Sixteen Worked Problems on a Nanobody Against a Lectin-Like Protein

The target is lectin-like isoform X1 from Gigantopelta aegis, possibly one domain of it.

Target sequence: MGQDVSKTAENKQKYVSIPGMIRHWSCGHFIHPRGGSKNPDNDTKLVIHDAIHSNMTFRFVQFEGPWGYIEHVTSGKVVHPRGGSSDPKSGTVLVLHEARHAGALFTFHYDYHLIQHKGGKYIHPKGGSVSPPNDTELVLHEDVHDGMRWVVVTVNNVETPLYVQ

Starting nanobody, numbered sequentially along the chain: QVQLVETGGGSVQAGDSLTLSCAASERTFDGFLIGWYRQVPGKEREPVAALRVRSGRTNYADSVEGRFTISRDNAKNTMYLRMSSLKPEDTAVYYCAAFTTDKGGKSKAYWGQGTQVTVSS

Folding the sequences together gives this model.
């Protein structure tokens, strides 16, 4: 029978390897790369969409303290404000890009259901609706309200944080 | 230093019920989420039930919804997983987990060492 369970694999913080979907709290739809590609091009916008498939899962890659990259699992690209600014203006659109630098750092505030860019602004559906339609773009904005709350779930809708150390 | 200890595992027959307990050495359940995970040899550990600490809101994997109930007792610093109508597919090592935020804003996960549940047909 060999080693029953690889004890190193079981204890290695496998939750870092478990993909999660980022679900809008109010409408129940998810963050996607526009078009749903397995390997979206750099600068592909992020949108809200109700579909569930393998190309819309993310993981958190810790960089320092609470800050890290939100990685699109199938492509390895990470969430960026378009233009890559470390202090993006209100309304800056979110995209996927391969670069990893200070302008792509985010944290999750799981108690408050918020996703914050290191520059201080939060991920919103454009327009801030509690019921954004499919293909609504994601932006950064400073406001806090019920239209910009997010939960991380498995494909079976069980809440599980994207992993940190 | 936080330690989680699962108890209540064992061997049962299909259709039986079993309750797992997870006791914390400190008030660890002051974080934001607690949950139960399970792992079958050769597979990844998967969440089966989660409870939001402040709101009390629960959610469950589709495969256990209606059969499993997560709860906790703050006075005893213990969380529970009540499992009913057990199936052979529920055979796994079950882990409790608690998630909290440290002073620097970093999310931390605390895990128990696991308890075996075996369901025979």

Every structure and every outcome below is computed by a structure prediction model; no assay has measured binding.

Problem 1. The starting design is the first parent sequence. Its Phe99, in CDR3, rests against the target's Pro161. What happens with p.Phe99Lys?

Solution. The design scores far below the parent sequence, which stays in place. The model finds no placement for Lys99 that it trusts, so its new contacts can't be read. A likely reason is that a charged, flexible chain is a poor substitute for an aromatic ring against proline.

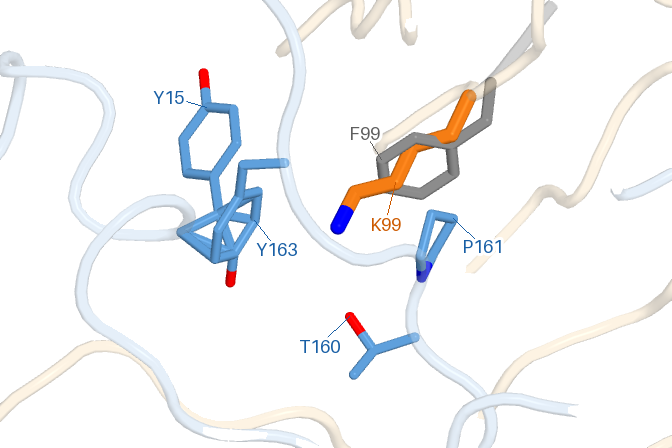
Close-up of p.Phe99Lys laid onto the earlier pose, with the old side chain gray, the new one orange, and target residues Tyr15, Thr160, Pro161 and Tyr163 blue. Throughout, dashed lines are the polar contacts of just the one model drawn; the text goes by what most predictions agree on, which may be fewer bonds.

Problem 2. Two swaps come together: p.Ser55Asp in CDR2, where the serine has no steady contact, and p.Lys106Tyr in CDR3, where the lysine lies against the target's Gln62 and Gly65. Do they help?

Solution. This design scores above the parent sequence, and both swaps carry forward. The binding pose shifts. Tyr106 now lies against the target's Pro66, while Asp55 only grazes Trp25. Elsewhere, Phe99 adds contact with Val164, and the backbone of Ser107 hydrogen-bonds to that of Gln165. Tyrosine's ring probably suits proline better than lysine's charge does, but the design can't show how much each swap contributes.

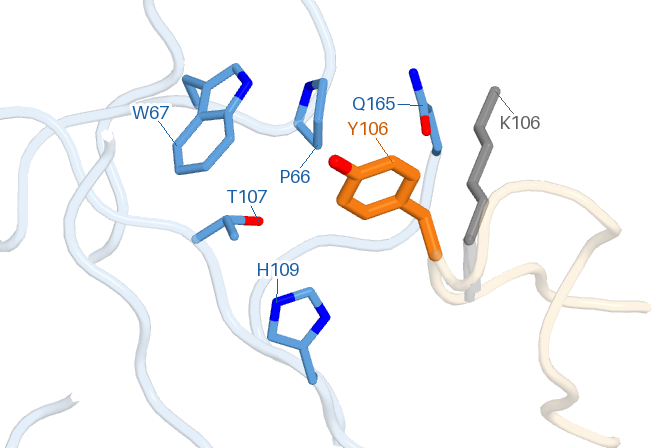
Close-up of p.Lys106Tyr, the old binder laid onto the new pose, with target residues Pro66, Trp67, Thr107, His109 and Gln165.

Problem 3. The next pair is p.Leu33Asn in CDR1 and p.Ser107Pro in CDR3. Leu33 packs against the target's Glu159; Ser107 touches Val164 and pairs backbone to backbone with Gln165. What is the result?

Solution. The score falls far below that of the parent sequence, so neither swap is kept. Neither new residue has a reliably predicted position. Asparagine gives up leucine's greasy surface and proline can't donate a backbone hydrogen bond, so either could be at fault.

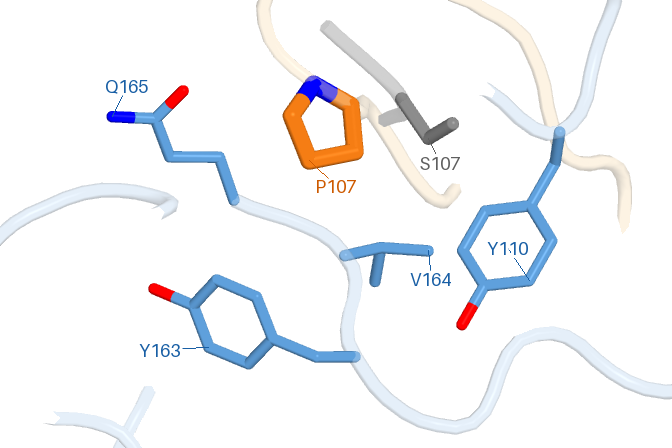
Close-up of p.Ser107Pro laid onto the earlier pose, with target residues Tyr110, Tyr163, Val164 and Gln165.

Problem 4. Now p.Ser107Pro is tried alone, with Leu33 intact. The serine's contacts are again Val164 and the backbone of Gln165. Can proline work here?

Solution. It scores above the parent sequence and becomes part of it. The pose shifts, and Pro107 packs against the target's Tyr110, Pro161 and Tyr163. Contact with these rings plausibly repays the lost backbone bond. The comparison also makes Asn33 the likelier culprit in the previous design.

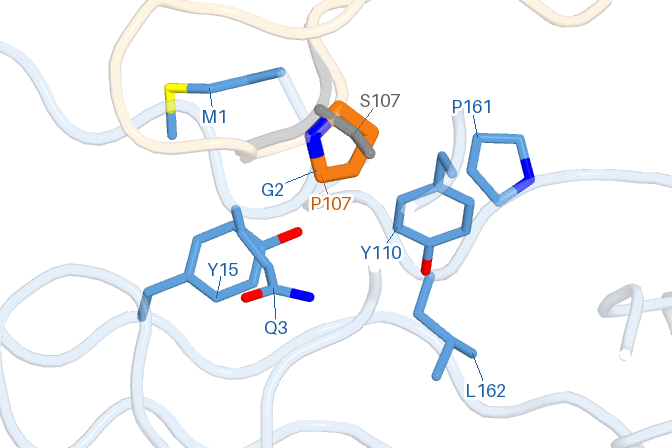
Close-up of p.Ser107Pro, the old binder laid onto the new pose, with target residues Met1, Gly2, Gln3, Tyr15, Tyr110, Pro161 and Leu162.

Problem 5. Thr101, in CDR3, hydrogen-bonds to the target's Asp111 and also packs against it. What does p.Thr101Ser change?

Solution. The design scores below the parent sequence, which is retained. Ser101 keeps the hydrogen bond but loses the packing. The two side chains differ by one methyl group, so that small patch of contact probably matters.

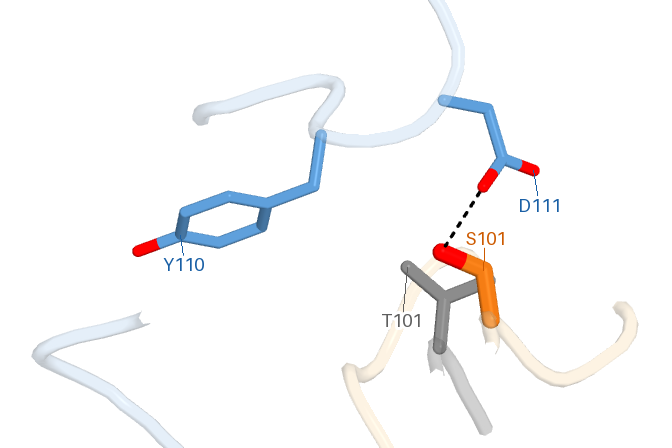
Close-up of p.Thr101Ser with target residues Tyr110 and Asp111.

Problem 6. Phe32, in CDR1, lies against the target's Tyr110 and Pro161; Lys108, in CDR3, has no steady contact. What follows from p.Phe32Gln with p.Lys108Arg?

Solution. The pair scores far below the parent sequence and is dropped. The model commits to no position for either residue. Replacing a hydrophobic ring with a polar amide is the more drastic change, though this design alone doesn't separate the two.

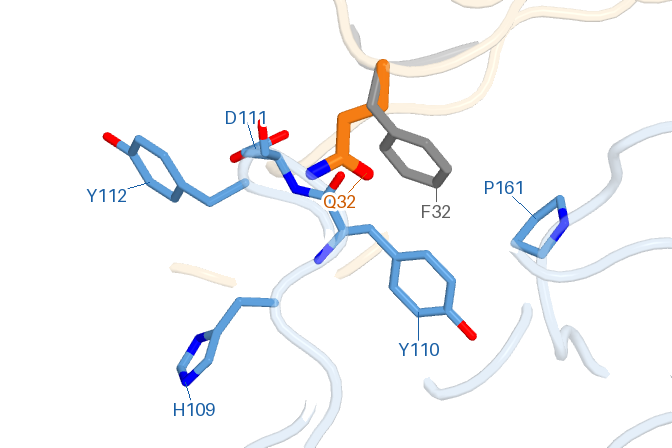
Close-up of p.Phe32Gln laid onto the earlier pose, with target residues His109, Tyr110, Asp111, Tyr112 and Pro161.

Problem 7. Suppose position 32 stays hydrophobic but loses its ring, through p.Phe32Met alone. Phe32 still touches Tyr110 and Pro161. Is that enough?

Solution. Again the score is far below the parent sequence, and Phe32 remains. Met32 has no trusted placement either. Hydrophobicity alone seems insufficient; the flat aromatic ring is probably what this site needs.

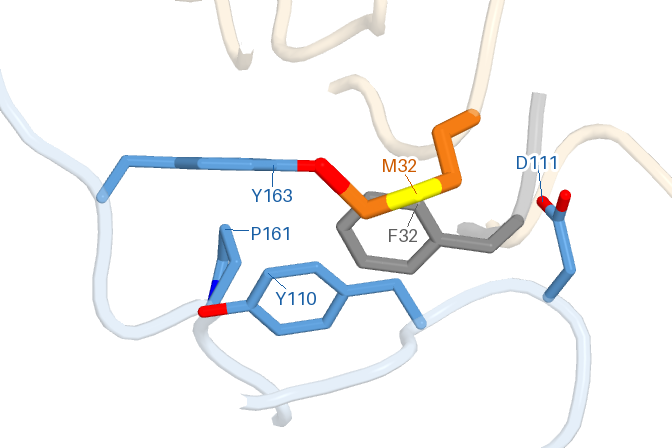
Close-up of p.Phe32Met with target residues Tyr110, Asp111, Pro161 and Tyr163.

Problem 8. Two swaps are made: p.Asn59Ser in CDR2 and p.Pro107Ser in CDR3. Asn59 packs against the target's Glu159 and hydrogen-bonds to both its side chain and its backbone; Pro107 touches Tyr110, Pro161 and Tyr163. Which way does the score move?

Solution. It moves above the parent sequence, and both serines are adopted. Ser59 keeps the bond to the Glu159 backbone and now touches Val158. Ser107 regains Val164 and the backbone pairing with Gln165. The contacts show a trade at each position, not which swap brings the gain.

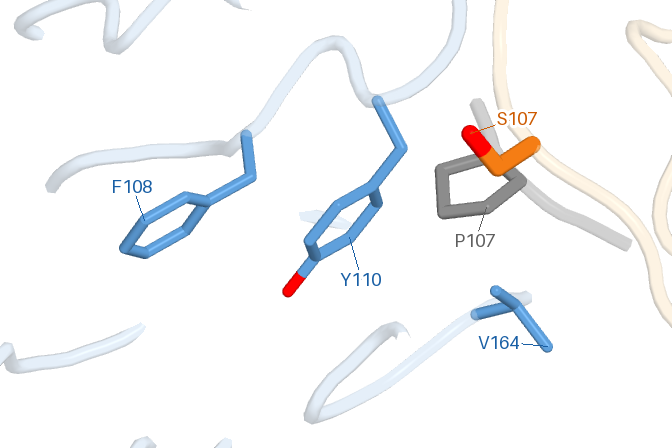
Close-up of p.Pro107Ser, the old binder laid onto the new pose, with target residues Phe108, Tyr110 and Val164.

Problem 9. Phe32 now packs against the target's Tyr110 and Asp111. How does p.Phe32Leu fare?

Solution. It lands far below the parent sequence, so phenylalanine stays. Leu32 touches Tyr110 but not Asp111. Nearby, Leu33 gains Tyr110 and Thr160, and Arg54 gains a bond to the Asp111 backbone, yet these don't rescue the score. Like methionine, leucine lacks the ring, which is the likeliest explanation.

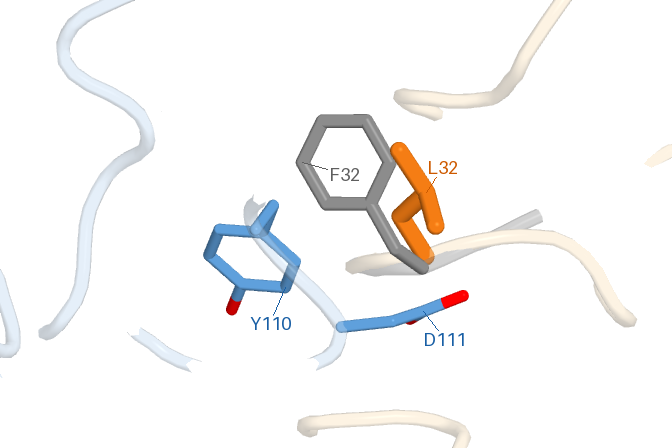
Close-up of p.Phe32Leu, the old binder laid onto the new pose, with target residues Tyr110 and Asp111.

Problem 10. In CDR3, p.Tyr106Phe joins p.Ser107Leu. Tyr106 packs against the target's Pro66 and His109; Ser107 touches Val164 and pairs with the Gln165 backbone. Does more grease help?

Solution. No: the design scores far below the parent sequence and is set aside. The pose shifts. Phe106 covers Gly65 and Pro66 but leaves His109, while Leu107 covers Pro161 and Tyr163 and gives up the pairing with Gln165. That lost pairing may be costly, but the swaps were not tested apart.

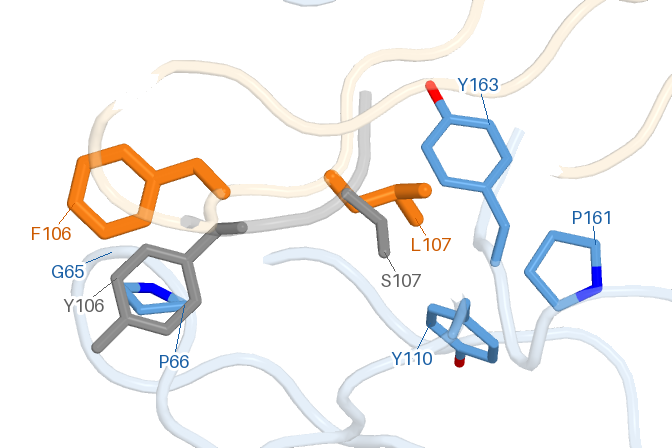
Close-up of p.Tyr106Phe and p.Ser107Leu, the old binder laid onto the new pose, with target residues Gly65, Pro66, Tyr110, Pro161 and Tyr163.

Problem 11. Three swaps arrive together: p.Arg52Ser in CDR2, and p.Tyr106Leu and p.Lys108Arg in CDR3. Arg52 forms a salt bridge with the target's Glu159 and packs on Trp25, but sits near the like-charged Arg23. Tyr106 touches Pro66 and His109; Lys108 only brushes Val164 and Gln165. What is the net effect?

Solution. The trio scores above the parent sequence and is carried forward. Ser52 hydrogen-bonds to His113, and Leu106 reaches Gly65, Pro66, Tyr163 and Gln165. Arg108 still makes only slight contact. Relief from the Arg23 repulsion and leucine's wider packing may both help, but their shares are unknown.

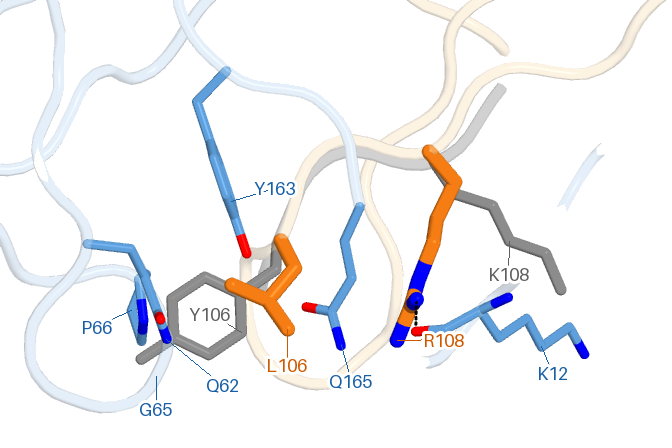
Close-up of p.Tyr106Leu and p.Lys108Arg, the old binder laid onto the new pose, with target residues Lys12, Gln62, Gly65, Pro66, Tyr163 and Gln165.

Problem 12. Asp55 now hydrogen-bonds to the target's Trp25 and His113. Ser107 bonds to the Tyr163 backbone, touches Val164 and pairs with the Gln165 backbone. What do p.Asp55Ser and p.Ser107Pro do together?

Solution. They score far below the parent sequence and are rejected. The pose shifts. Ser55 still touches Trp25 but makes neither hydrogen bond; Pro107 packs on Tyr110 and Tyr163, and Leu106 loses Tyr163. Losing aspartate's polar contacts is a plausible cause, though proline may share the blame.

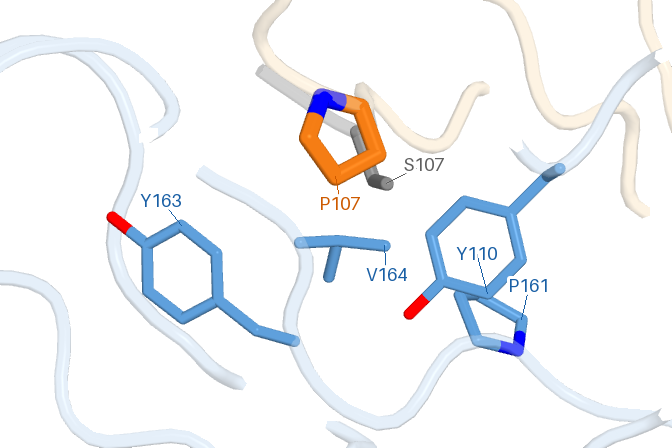
Close-up of p.Ser107Pro with target residues Tyr110, Pro161, Tyr163 and Val164.

Problem 13. Ala109, late in CDR3, packs against the target's Val164. Can p.Ala109Lys do the same job?

Solution. The score drops far below the parent sequence, and alanine is kept. Lys109 still touches Val164, but Asp55 loses its bond to His113. A long, charged chain is probably ill suited to a spot beside valine.

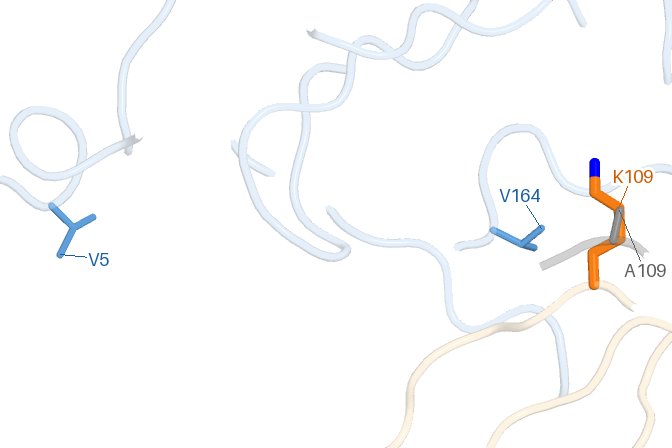
Close-up of p.Ala109Lys with target residues Val5 and Val164.

Problem 14. Gly105, in CDR3, only skims the target's Pro66. What if p.Gly105Ile offers it a real side chain?

Solution. This design, too, is far below the parent sequence, and glycine remains. Ile105 does pack on Pro66, but the pose shifts: Phe32 loses Asp111, Arg54 loses Tyr112 and Asp55 loses His113. The added bulk probably displaces the loop, costing more than it gains.

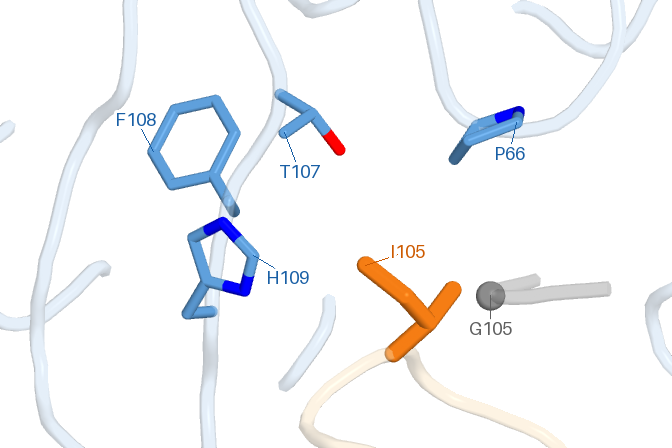
Close-up of p.Gly105Ile with target residues Pro66, Thr107, Phe108 and His109.

Problem 15. Ser107 keeps its bond to the Tyr163 backbone, its contact with Val164 and its pairing with Gln165. Would p.Ser107Arg, with a longer reach, add to these?

Solution. It scores below the parent sequence, so serine stays. Arg107 gains hydrogen bonds to Thr107 and the Phe108 backbone of the target, touches Tyr110, and keeps Val164 and the Gln165 pairing. It loses the Tyr163 bond, and Leu106 loses Tyr163 as well. The larger side chain perhaps disturbs a compact arrangement; the contact tally alone wouldn't predict the drop.

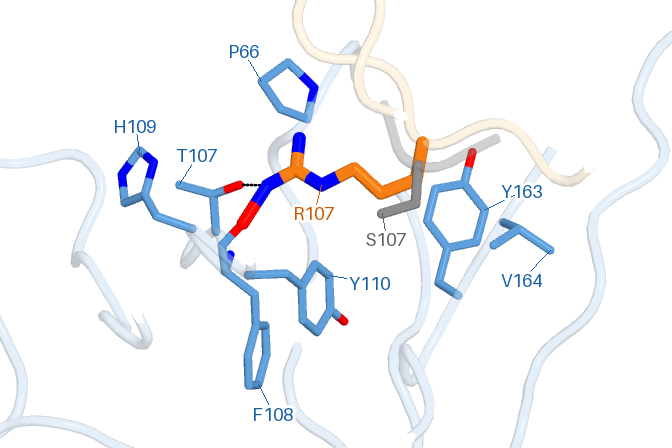
Close-up of p.Ser107Arg with target residues Pro66, Thr107, Phe108, His109, Tyr110, Tyr163 and Val164.

Problem 16. Three swaps are combined: p.Leu33Gly, p.Arg57Lys and p.Ser107Asn. Leu33 packs on the target's Glu159 and Thr160; Arg57, in CDR2, packs on Trp25 and bonds to its backbone; Ser107 has the contacts just described. What is the outcome?

Solution. The score is far below the parent sequence, which stands unchanged. Gly33 merely grazes Tyr110, and Lys57 has no steady contact. Asn107 bonds to the backbones of Phe108, Tyr110 and Tyr163, but loses the Gln165 pairing. The pose shifts and Phe32 loses Tyr110, Asp111 and Pro161. Removing leucine's side chain is a likely contributor, not a proven sole cause.

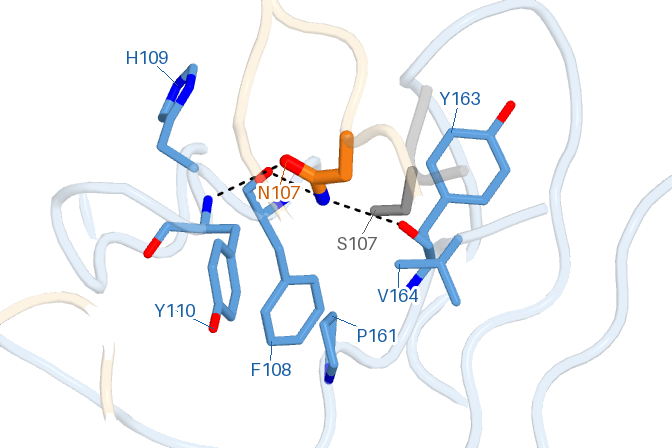
Close-up of p.Ser107Asn with target residues Phe108, His109, Tyr110, Pro161, Tyr163 and Val164.

The best design overall is therefore the one from Problem 11. It scores far above the starting design, from which it differs by p.Arg52Ser, p.Ser55Asp, p.Asn59Ser, p.Lys106Leu and p.Lys108Arg.

Final sequence: QVQLVETGGGSVQAGDSLTLSCAASERTFDGFLIGWYRQVPGKEREPVAALSVRDGRTSYADSVEGRFTISRDNAKNTMYLRMSSLKPEDTAVYYCAAFTTDKGGLSRAYWGQGTQVTVSS

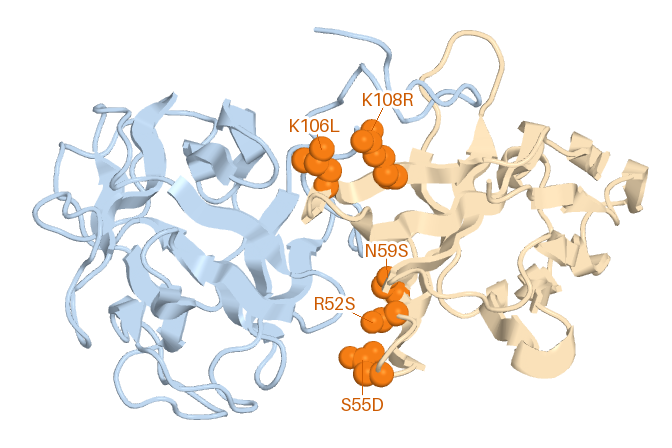
The whole final complex, with the target pale blue, the binder pale orange, and the side chains that differ from the start shown as orange spheres.

What does this target want from a binder? The predictions favor an aromatic ring at position 32, against the target's Tyr110, Asp111 and Pro161: glutamine, methionine and leucine all fall far short. They also favor keeping Phe99 against Pro161 and Val164, where lysine fails. Leucine at 33 looks valuable beside Glu159 and Thr160, although both of its replacements came with other swaps.

In CDR2, small polar serines at 52 and 59 and an aspartate at 55 facing Trp25 and His113 belong to the best design, but none was tested alone. Arg57 holds Trp25, and its swap to lysine was likewise never isolated.

In CDR3, position 106 favors a side chain that packs on Pro66, with leucine in the best design. Position 107 depends on its surroundings: proline helped in one earlier parent sequence, yet serine serves the final one, where arginine scores lower. Small residues are favored at 105 and 109, and threonine over serine at 101 in the parent sequence where it was tried. Avoid bulk at 105, a lysine at 99 or 109, and any exchange of the ring at 32 for a merely greasy chain.